Engineer: Which surface of the target does this nanobody cover?

Analyst: A mostly helical patch and an adjoining loop on a putative plasmid stability protein from Acaryochloris, possibly just one domain of it. These structures and binding effects are computed, not measured, and may be mistaken.

Engineer: The target sequence is MIILDTNVVSELMKSAPSSQVLNWMRDQDQRDLAVTVITLAEIYCGLGRLPEGRRRANLHRRFETFIDTGFQDRLLSFEPQAAVAYGKLCNTRLQQGLHADAFDMMIVAISQVYCCAMTKGRS

The starting binder is QVQLQESGGGLVQAGGSLRLSCAASGSPISKAYMTWYRQAPGKQREWVATMKTSGSVDYASSVEGRFTLSRDNAKNTVYLQMNSLKPEDTAVYYCNLERFIYSYWGQGTQVTVSS

The two are predicted to dock like this:
């Protein structure tokens, strides 16, 4: 199972997504793809920052279409097991002197619980 | 392969009714967004109504209260009931299925409303 990161999802929302991303998506079995609720939160936050208008409404609709028709059963939540994994990940990165973004670490923690690969853009 | 077949178009007097059908194959309509668009001669394609996977429907303001979009999942078919038709509703009506990153179109069905 592969978790799509926020950058991949955002690219697919564009009116003309890169052919490289589209071709990669076409090569995947849709049943092997997942999205986290953290990515949903990030996208909704970004949409809310856009001015009201046709562009925001179109992006919102494209996102809802993509999620509702593609990931109804593979929308992954941040559960207690992911919280345990998060704690270990956070301490490991701090010991290495790395700056830790909480949302990035939450997505990585979810991926470890579900033994998922992630698309490029998160560690 | 996903295929869409529209039917039910024709000539009708103003104030009359028509029911359009869009029969889908190759994808369950219950897992897709099903949309009707229309295009009058010399005009841009216009959004009419969308049914989401939940079954909830959004309508364009120009048709709200007059048109009703429904579905029959067993027949894999959506229906557009068009009541109180006006000459400005004259157009080719197109069915669209959107699922994941894919979008599919039918060939269209002509609706003509005479005064």
């Amino acid at each position: 199972m592969i978790i799509l990161d926020t950058n991949v999802v955002s690219e697919l929302m564009k009116s003309a997504p890169s052919s490289q991303v589209l071709n990669w998506m076409r090569d995947q079995d849709q049943r092997d793809l997942a999205v986290t609720v953290i990515t949903l939160a990030e996208i909704y936050c970004g949409l809310g920052r856009l001015p009201e208008g046709r562009r925001r409404a179109n992006l919102h609709r494209r996102f809802e279409t993509f999620i509702d028709t593609g990931f109804q059963d593979r929308l992954l939540s941040f559960e207690p097991q992911a919280a345990v994994a998060y704690g270990k990940l956070c301490n490991t990165r701090l010991q290495q002197g790395l700056h830790a973004d909480a949302f990035d670490m939450m997505i990585v923690a979810i991926s470890q619980v579900y033994c998922c690969a992630m698309t490029k853009g998160r560690s | 392969q996903v295929q869409l077949q529209e039917s039910g178009g024709g000539l009708v007097q103003a104030g009359g009714s028509l029911r359009l059908s869009c029969a889908a194959s190759g994808s369950p309509i219950s897992k897709a967004y099903m949309t009707w668009y229309r295009q009058a001669p010399g005009k841009q394609r216009e959004w009419v109504a969308t049914m989401k996977t939940s079954g909830s429907v959004d309508y364009a303001s120009s048709v709200e209260g007059r048109f009703t979009l429904s579905r029959d999942n067993a027949k894999n078919t959506v229906y557009l009931q068009m009541n109180s038709l006006k000459p400005e509703d004259t157009a080719v009506y197109y069915c669209n299925l959107e699922r994941f990153i894919y979008s599919y179109w039918g060939q269209g069905t002509q609706v003509t409303v005479s005064s």

Numbering runs sequentially along each chain. Changes are the binder's, and the residues they touch are the target's. Binder T35, in CDR1, hydrogen-bonds to target R61. Should I expect T35S to boost binding?

Analyst: No, expect about the same, so the parent sequence, our best so far, stays. Serine keeps the hydroxyl and the bond, and binder T50 also bonds to R61.

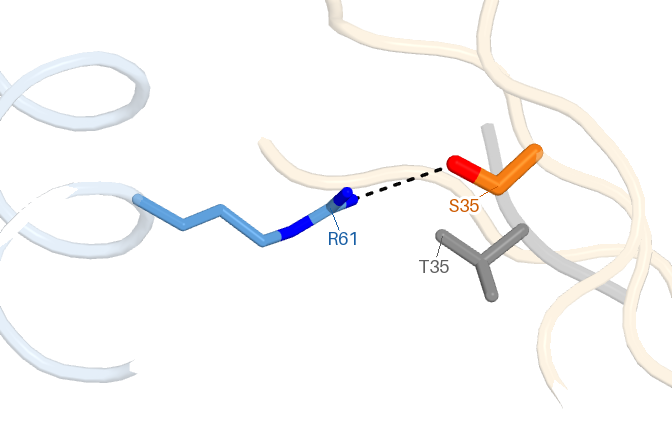
T35S beside target R61, with the old side chain gray, the new one orange and target residues blue. In every panel, a dashed line is a polar contact in that particular model; some don't hold up in repeat predictions, and the text doesn't count them.

Engineer: In CDR3, F100 rests against target M25, Q30, L33, F66 and F71, its backbone bonding to T69, while Y102 lies against R26. Can F100W/Y102L out-bind the parent sequence?

Analyst: No, it is predicted to fall far short, with no reliable binding arrangement. Tryptophan may crowd that largely hydrophobic patch, but either change could be responsible.

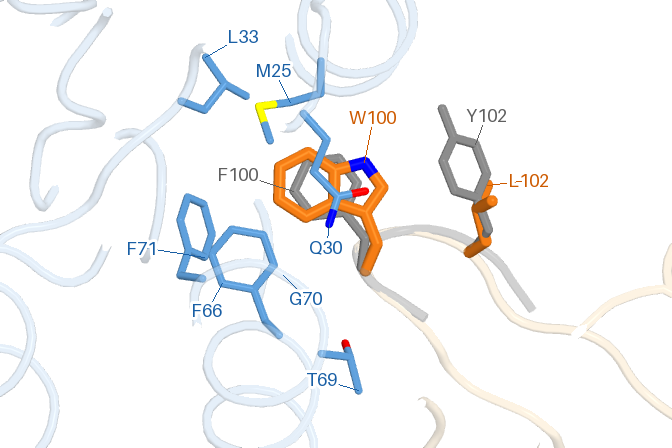
F100W/Y102L with target M25, F66 and F71.

Engineer: Binder K52, in CDR2, grazes target E64. E98 forms a salt bridge with R61, and I101 contacts M25 and F66, beside F100's patch. How would binding shift with K52F/E98P/F100G/I101M?

Analyst: It would likely weaken sharply, with no dependable placement. Removing both a charge pair and a large nonpolar side chain plausibly undermines CDR3.

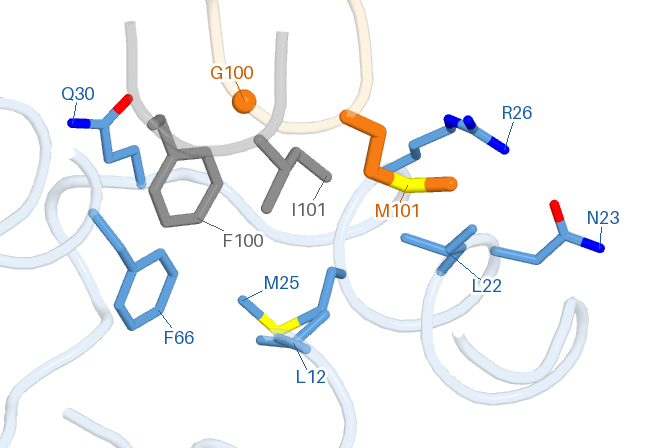
F100G/I101M with target M25, Q30 and F66.

Engineer: Binder T50, in CDR2, skims target R61, and Y102 meets R26. Should I expect T50L/Y102L to boost binding?

Analyst: No, expect a steep decline and an uncertain fit. Y102L now appears in two poor variants, but never alone, so it is only a suspect.

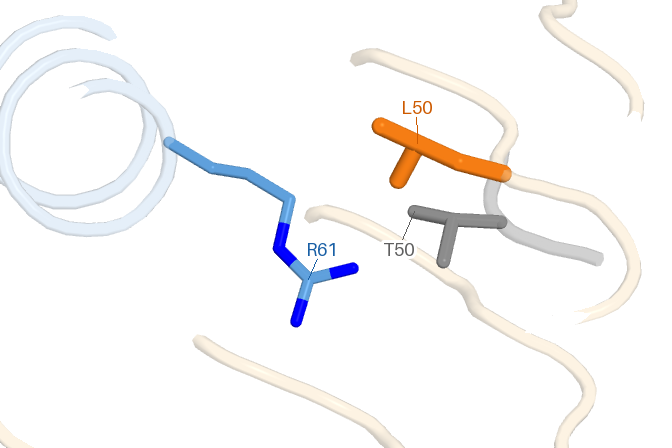
T50L beside target R61.

Engineer: Binder R99, in CDR3, only brushes target T69. Can R99S out-bind the parent sequence?

Analyst: Yes, it is predicted to, and R99S carries forward. Serine still brushes T69, binder I101 gains contact with R26, and E98's salt bridge drops out. Those contacts don't clearly explain the gain.

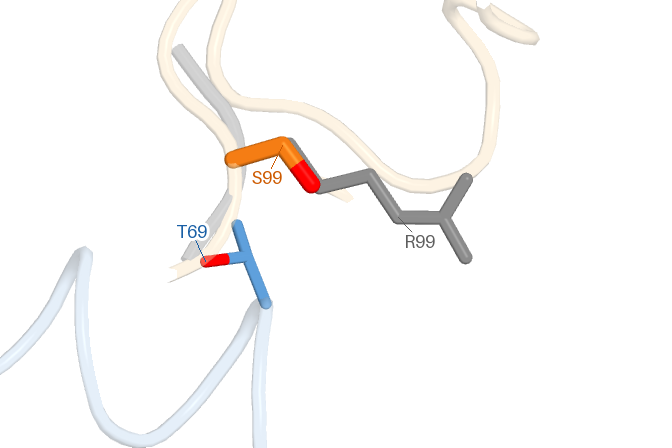
R99S beside target T69.

Engineer: Binder T50 now has no stable contact, and F100 covers the hydrophobic patch. How would binding shift with T50Q/F100M?

Analyst: It would probably strengthen, and both changes stay. M100 contacts target Q30, F66, G70 and F71 and keeps the backbone bond to T69, while Q50 makes no lasting contact. Binder T53 gains packing against T69 and a hydrogen bond to Q72, though I101 leaves M25 and R26. Flexible methionine may let the binder settle differently, but neither change is isolated.

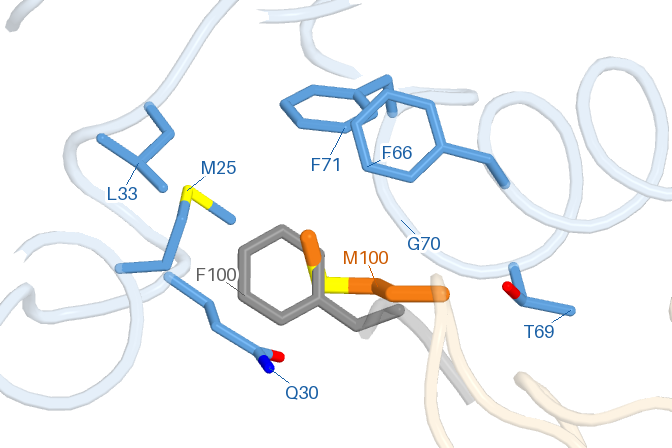
F100M with target Q30, F66, G70 and F71.

Engineer: Binder A32, in CDR1, lightly touches target T69. Should I expect A32D to boost binding?

Analyst: No, expect a large decline, with no convincing complex. In this parent sequence, an added acid may sit poorly near the target's D68 and D73.

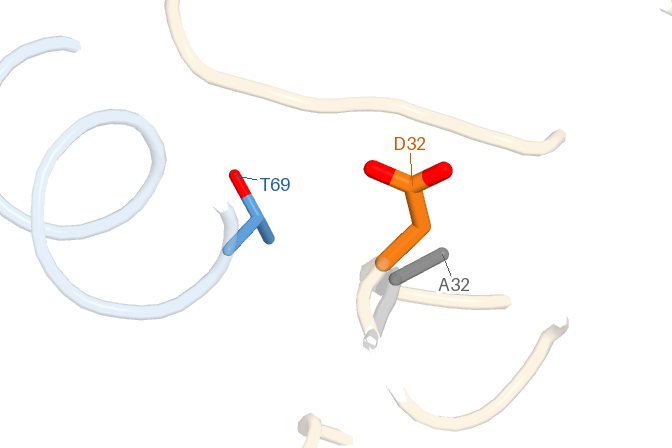
A32D beside target T69.

Engineer: Binder Y102 now just grazes target M25 and R26. Can Y102F out-bind the parent sequence?

Analyst: No, it is a predicted tie and isn't kept. F102 lies against R26, and binder I101 reaches R62. The hydroxyl appears dispensable.

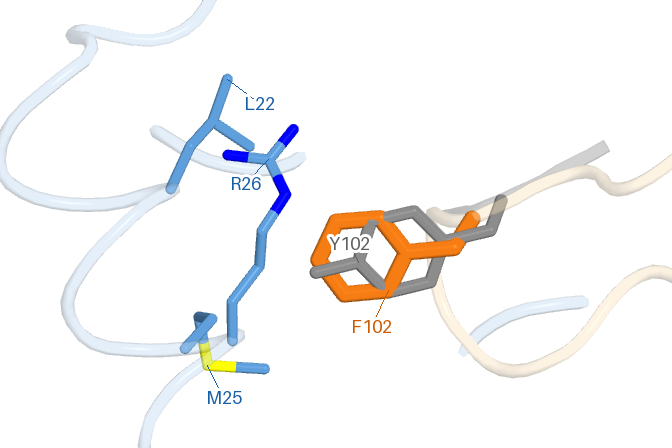
Y102F with target M25 and R26.

Engineer: Binder Y33, in CDR1, lies across target T65, D68 and T69 and hydrogen-bonds to D68. S99 brushes T69. How would binding shift with Y33F/S99T?

Analyst: It would likely weaken greatly, leaving the placement unresolved. Phenylalanine lacks the hydroxyl to bond with D68, though threonine's branching could also matter.

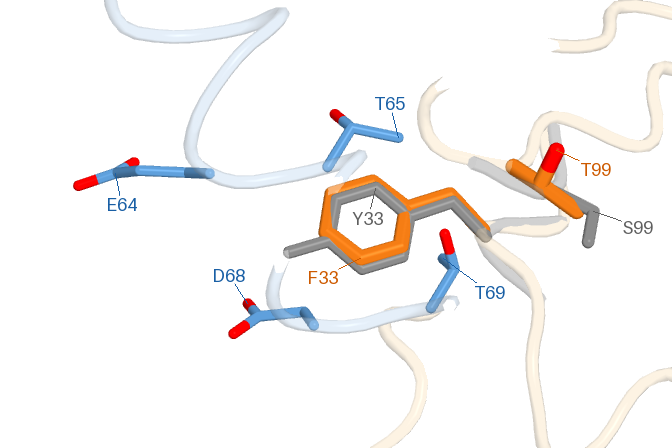
Y33F/S99T with target T65, D68 and T69.

Engineer: Given S99's faint contact with target T69, should I expect S99L to boost binding?

Analyst: No, expect little difference, so serine stays. Leucine sits more fully against T69, but that extra contact apparently adds little.

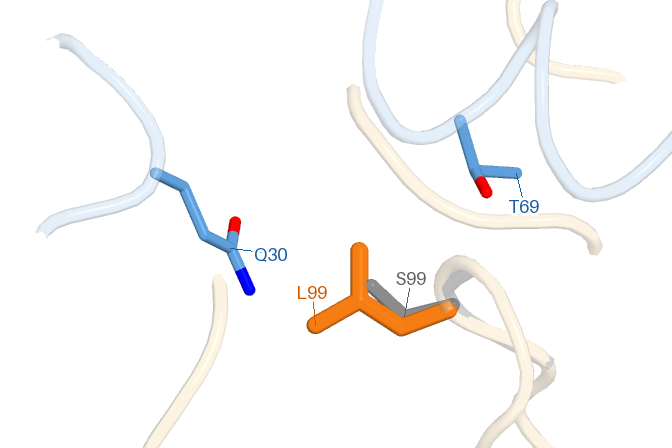
S99L with target Q30 and T69.

Engineer: Binder Y33 spans target T65, D68 and T69. Can Y33L out-bind the parent sequence?

Analyst: No, it falls short in the predictions. Leucine retains only T65. Binder K31 gains a salt bridge with D73 and I101 reaches R62, but these seemingly cannot replace the ring's coverage and the D68 bond.

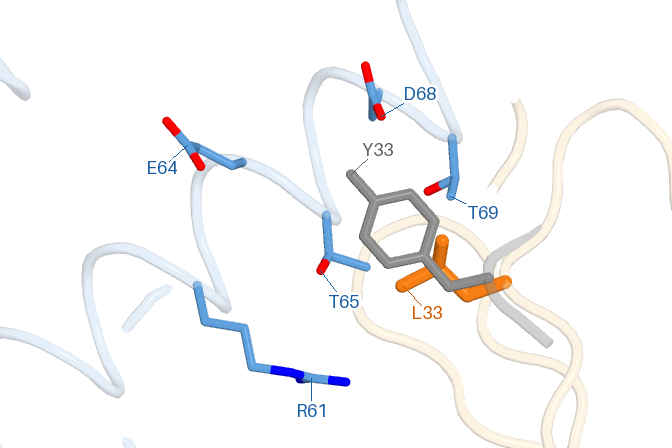
Y33L with target T65, D68 and T69.

Engineer: Binder S99 skims target T69, and I101 now nestles against L12 and F66. How would binding shift with S99G/I101R?

Analyst: It would likely weaken sharply, with no trustworthy arrangement. Arginine brings charge to nonpolar partners, and glycine may loosen the loop.

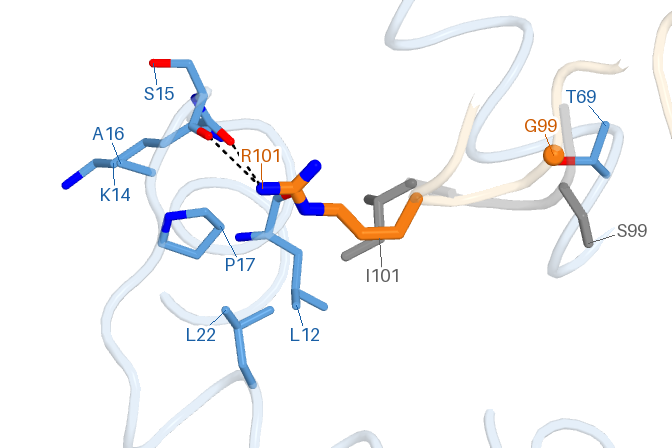
S99G/I101R with target L12, L22 and T69.

Engineer: Binder Y33 bonds to target D68, T53 bonds to Q72, E98 again pairs with R61, and Y102 grazes M25 and R26. Should I expect Y33S/T53Q/E98K/Y102H to boost binding?

Analyst: No, expect a severe decline and no clear placement. Losing the tyrosine ring and facing R61 with a like charge are both plausible causes.

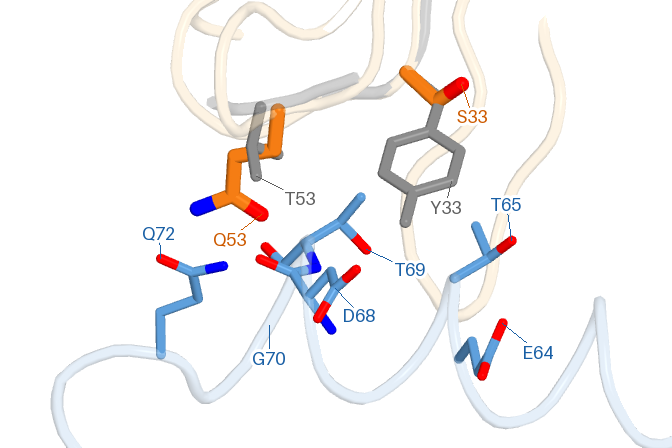
Y33S/T53Q with target D68, T69 and Q72.

Engineer: With binder E98 bridging to target R61 and S99 brushing T69, can E98D/S99N out-bind the parent sequence?

Analyst: No, it is predicted to fall far short, without a settled fit. Aspartate keeps the charge but may be too short, and asparagine's share is unknown.

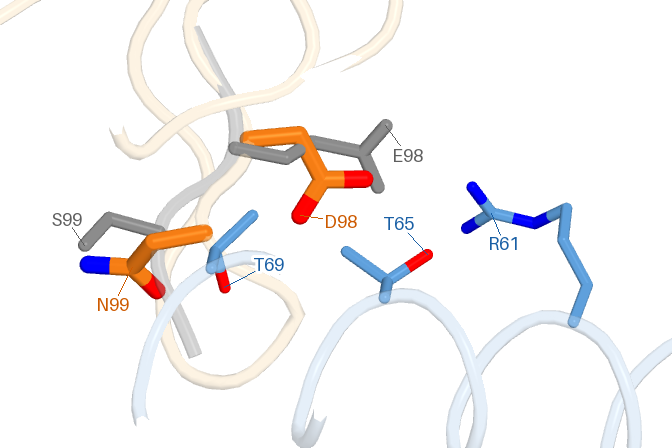
E98D/S99N with target R61, T65 and T69.

Engineer: Binder P28, in CDR1, has no stable contact, while K31, A32 and S99 each graze target T69. How would binding shift with P28D/K31R/A32D/S99K?

Analyst: It would probably strengthen, and all four carry forward. R31 forms a salt bridge with target D73, a plausible contributor. D28 has no lasting contact, D32 grazes T69, and K99 grazes Q30 and T69. A32D alone fared very poorly, so context matters: perhaps the basic residues offset its charge.

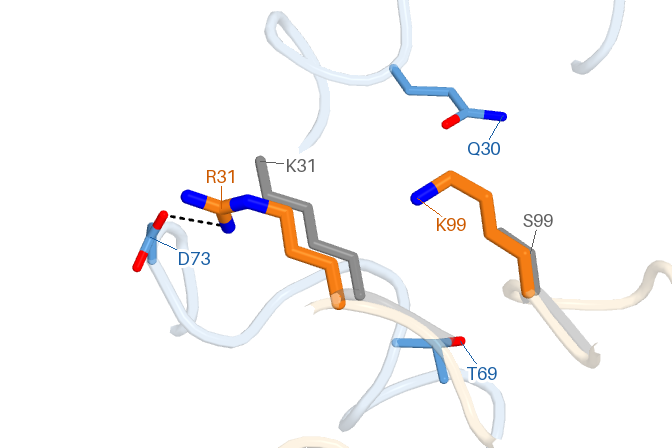
K31R/S99K with target Q30, T69 and D73.

Engineer: Binder I29 has no stable contact, D32 skims target T69, Q50 skims R61, and K99 skims Q30 and T69. Should I expect I29V/D32A/Q50T/K99L to boost binding?

Analyst: No, expect a decline. L99 presses against T69 and the other three keep similar contacts, but binder R31 loses its bridge to D73. Neighboring residues may help position that arginine.

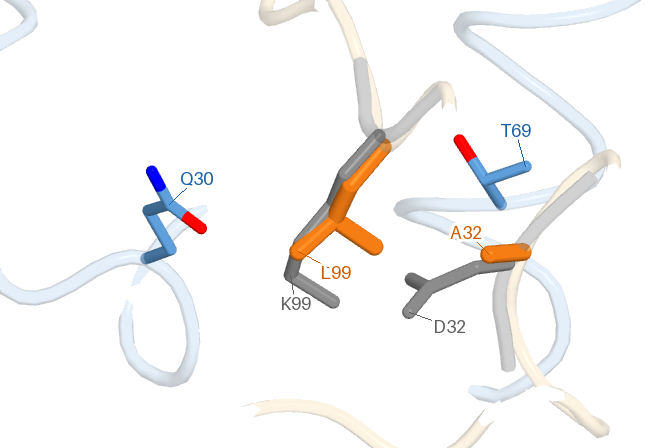
D32A/K99L with target Q30 and T69.

Engineer: Binder Y33 still covers target T65, D68 and T69. Can Y33N out-bind the parent sequence?

Analyst: No, weaker binding is predicted. Asparagine retains only T69. It can donate hydrogen bonds but probably lacks the reach for D68.

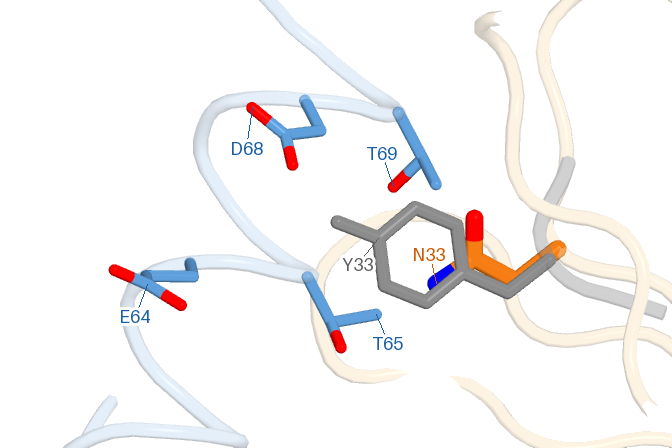
Y33N with target T65, D68 and T69.

Engineer: Binder R31 pairs with target D73, Y33 bonds to D68, E98 meets R61 and T65, and I101 contacts L12 and F66. How would binding shift with R31T/Y33F/E98M/I101F?

Analyst: It would likely weaken drastically, with no credible complex. The groups behind both salt bridges and the D68 bond vanish together, which probably outweighs any added nonpolar bulk.

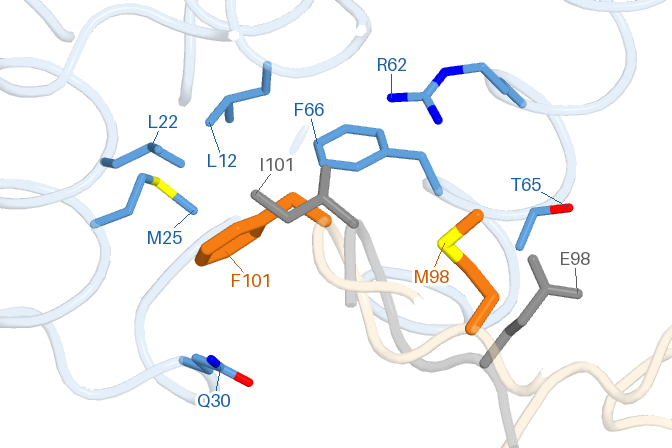
E98M/I101F with target L12, T65 and F66.

Engineer: Binder R31 and E98 hold those salt bridges, K99 skims target Q30 and T69, and M100 covers the patch around F66. Should I expect R31S/E98F/K99R/M100F to boost binding?

Analyst: No, expect a steep decline and an unresolved fit. Positions 99 and 100 regain their starting residues, so losing both charge pairs seems the likelier cause, though nothing isolates it.

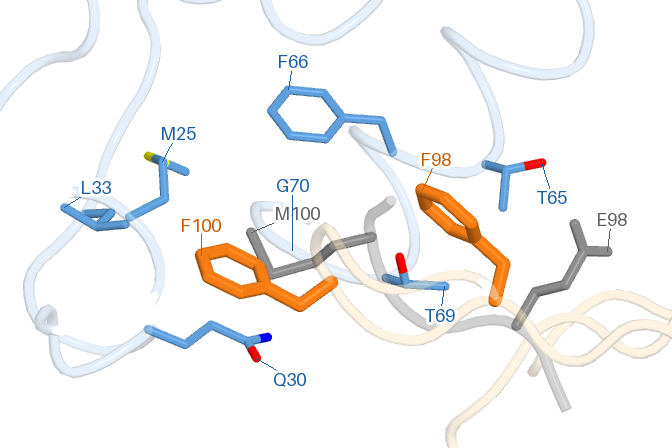
E98F/M100F with target T65, F66 and T69.

Engineer: Which design is best overall?

Analyst: The one carrying P28D/K31R/A32D/T50Q/R99K/F100M. It is predicted to bind far better than the start, with a confidently modelled interface.

Its sequence is QVQLQESGGGLVQAGGSLRLSCAASGSDISRDYMTWYRQAPGKQREWVAQMKTSGSVDYASSVEGRFTLSRDNAKNTVYLQMNSLKPEDTAVYYCNLEKMIYSYWGQGTQVTVSS

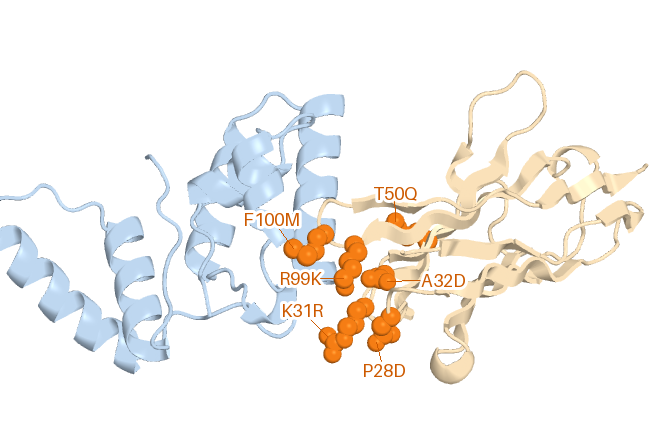
The final complex, target pale blue and binder pale orange, with side chains that differ from the start as orange spheres.

Engineer: What does this target want from a binder?

Analyst: The predictions favor a nonpolar core flanked by polar anchors. In the core, flexible M100 covers target F66 and F71, its backbone bonding to T69, and aliphatic I101 meets L12 and F66. Around it, the binder offers basic R31 to D73, long acidic E98 to R61, and small polar T53 to Q72. The clearest preference is tyrosine at 33, with a ring to span T65 through T69 and a hydroxyl for D68.

The predictions disfavor smaller side chains at 33, and aspartate at 32 without accompanying changes. Less directly, since the evidence comes from combined changes, they argue against replacing E98, putting a charge at 101, or using tryptophan or glycine at 100.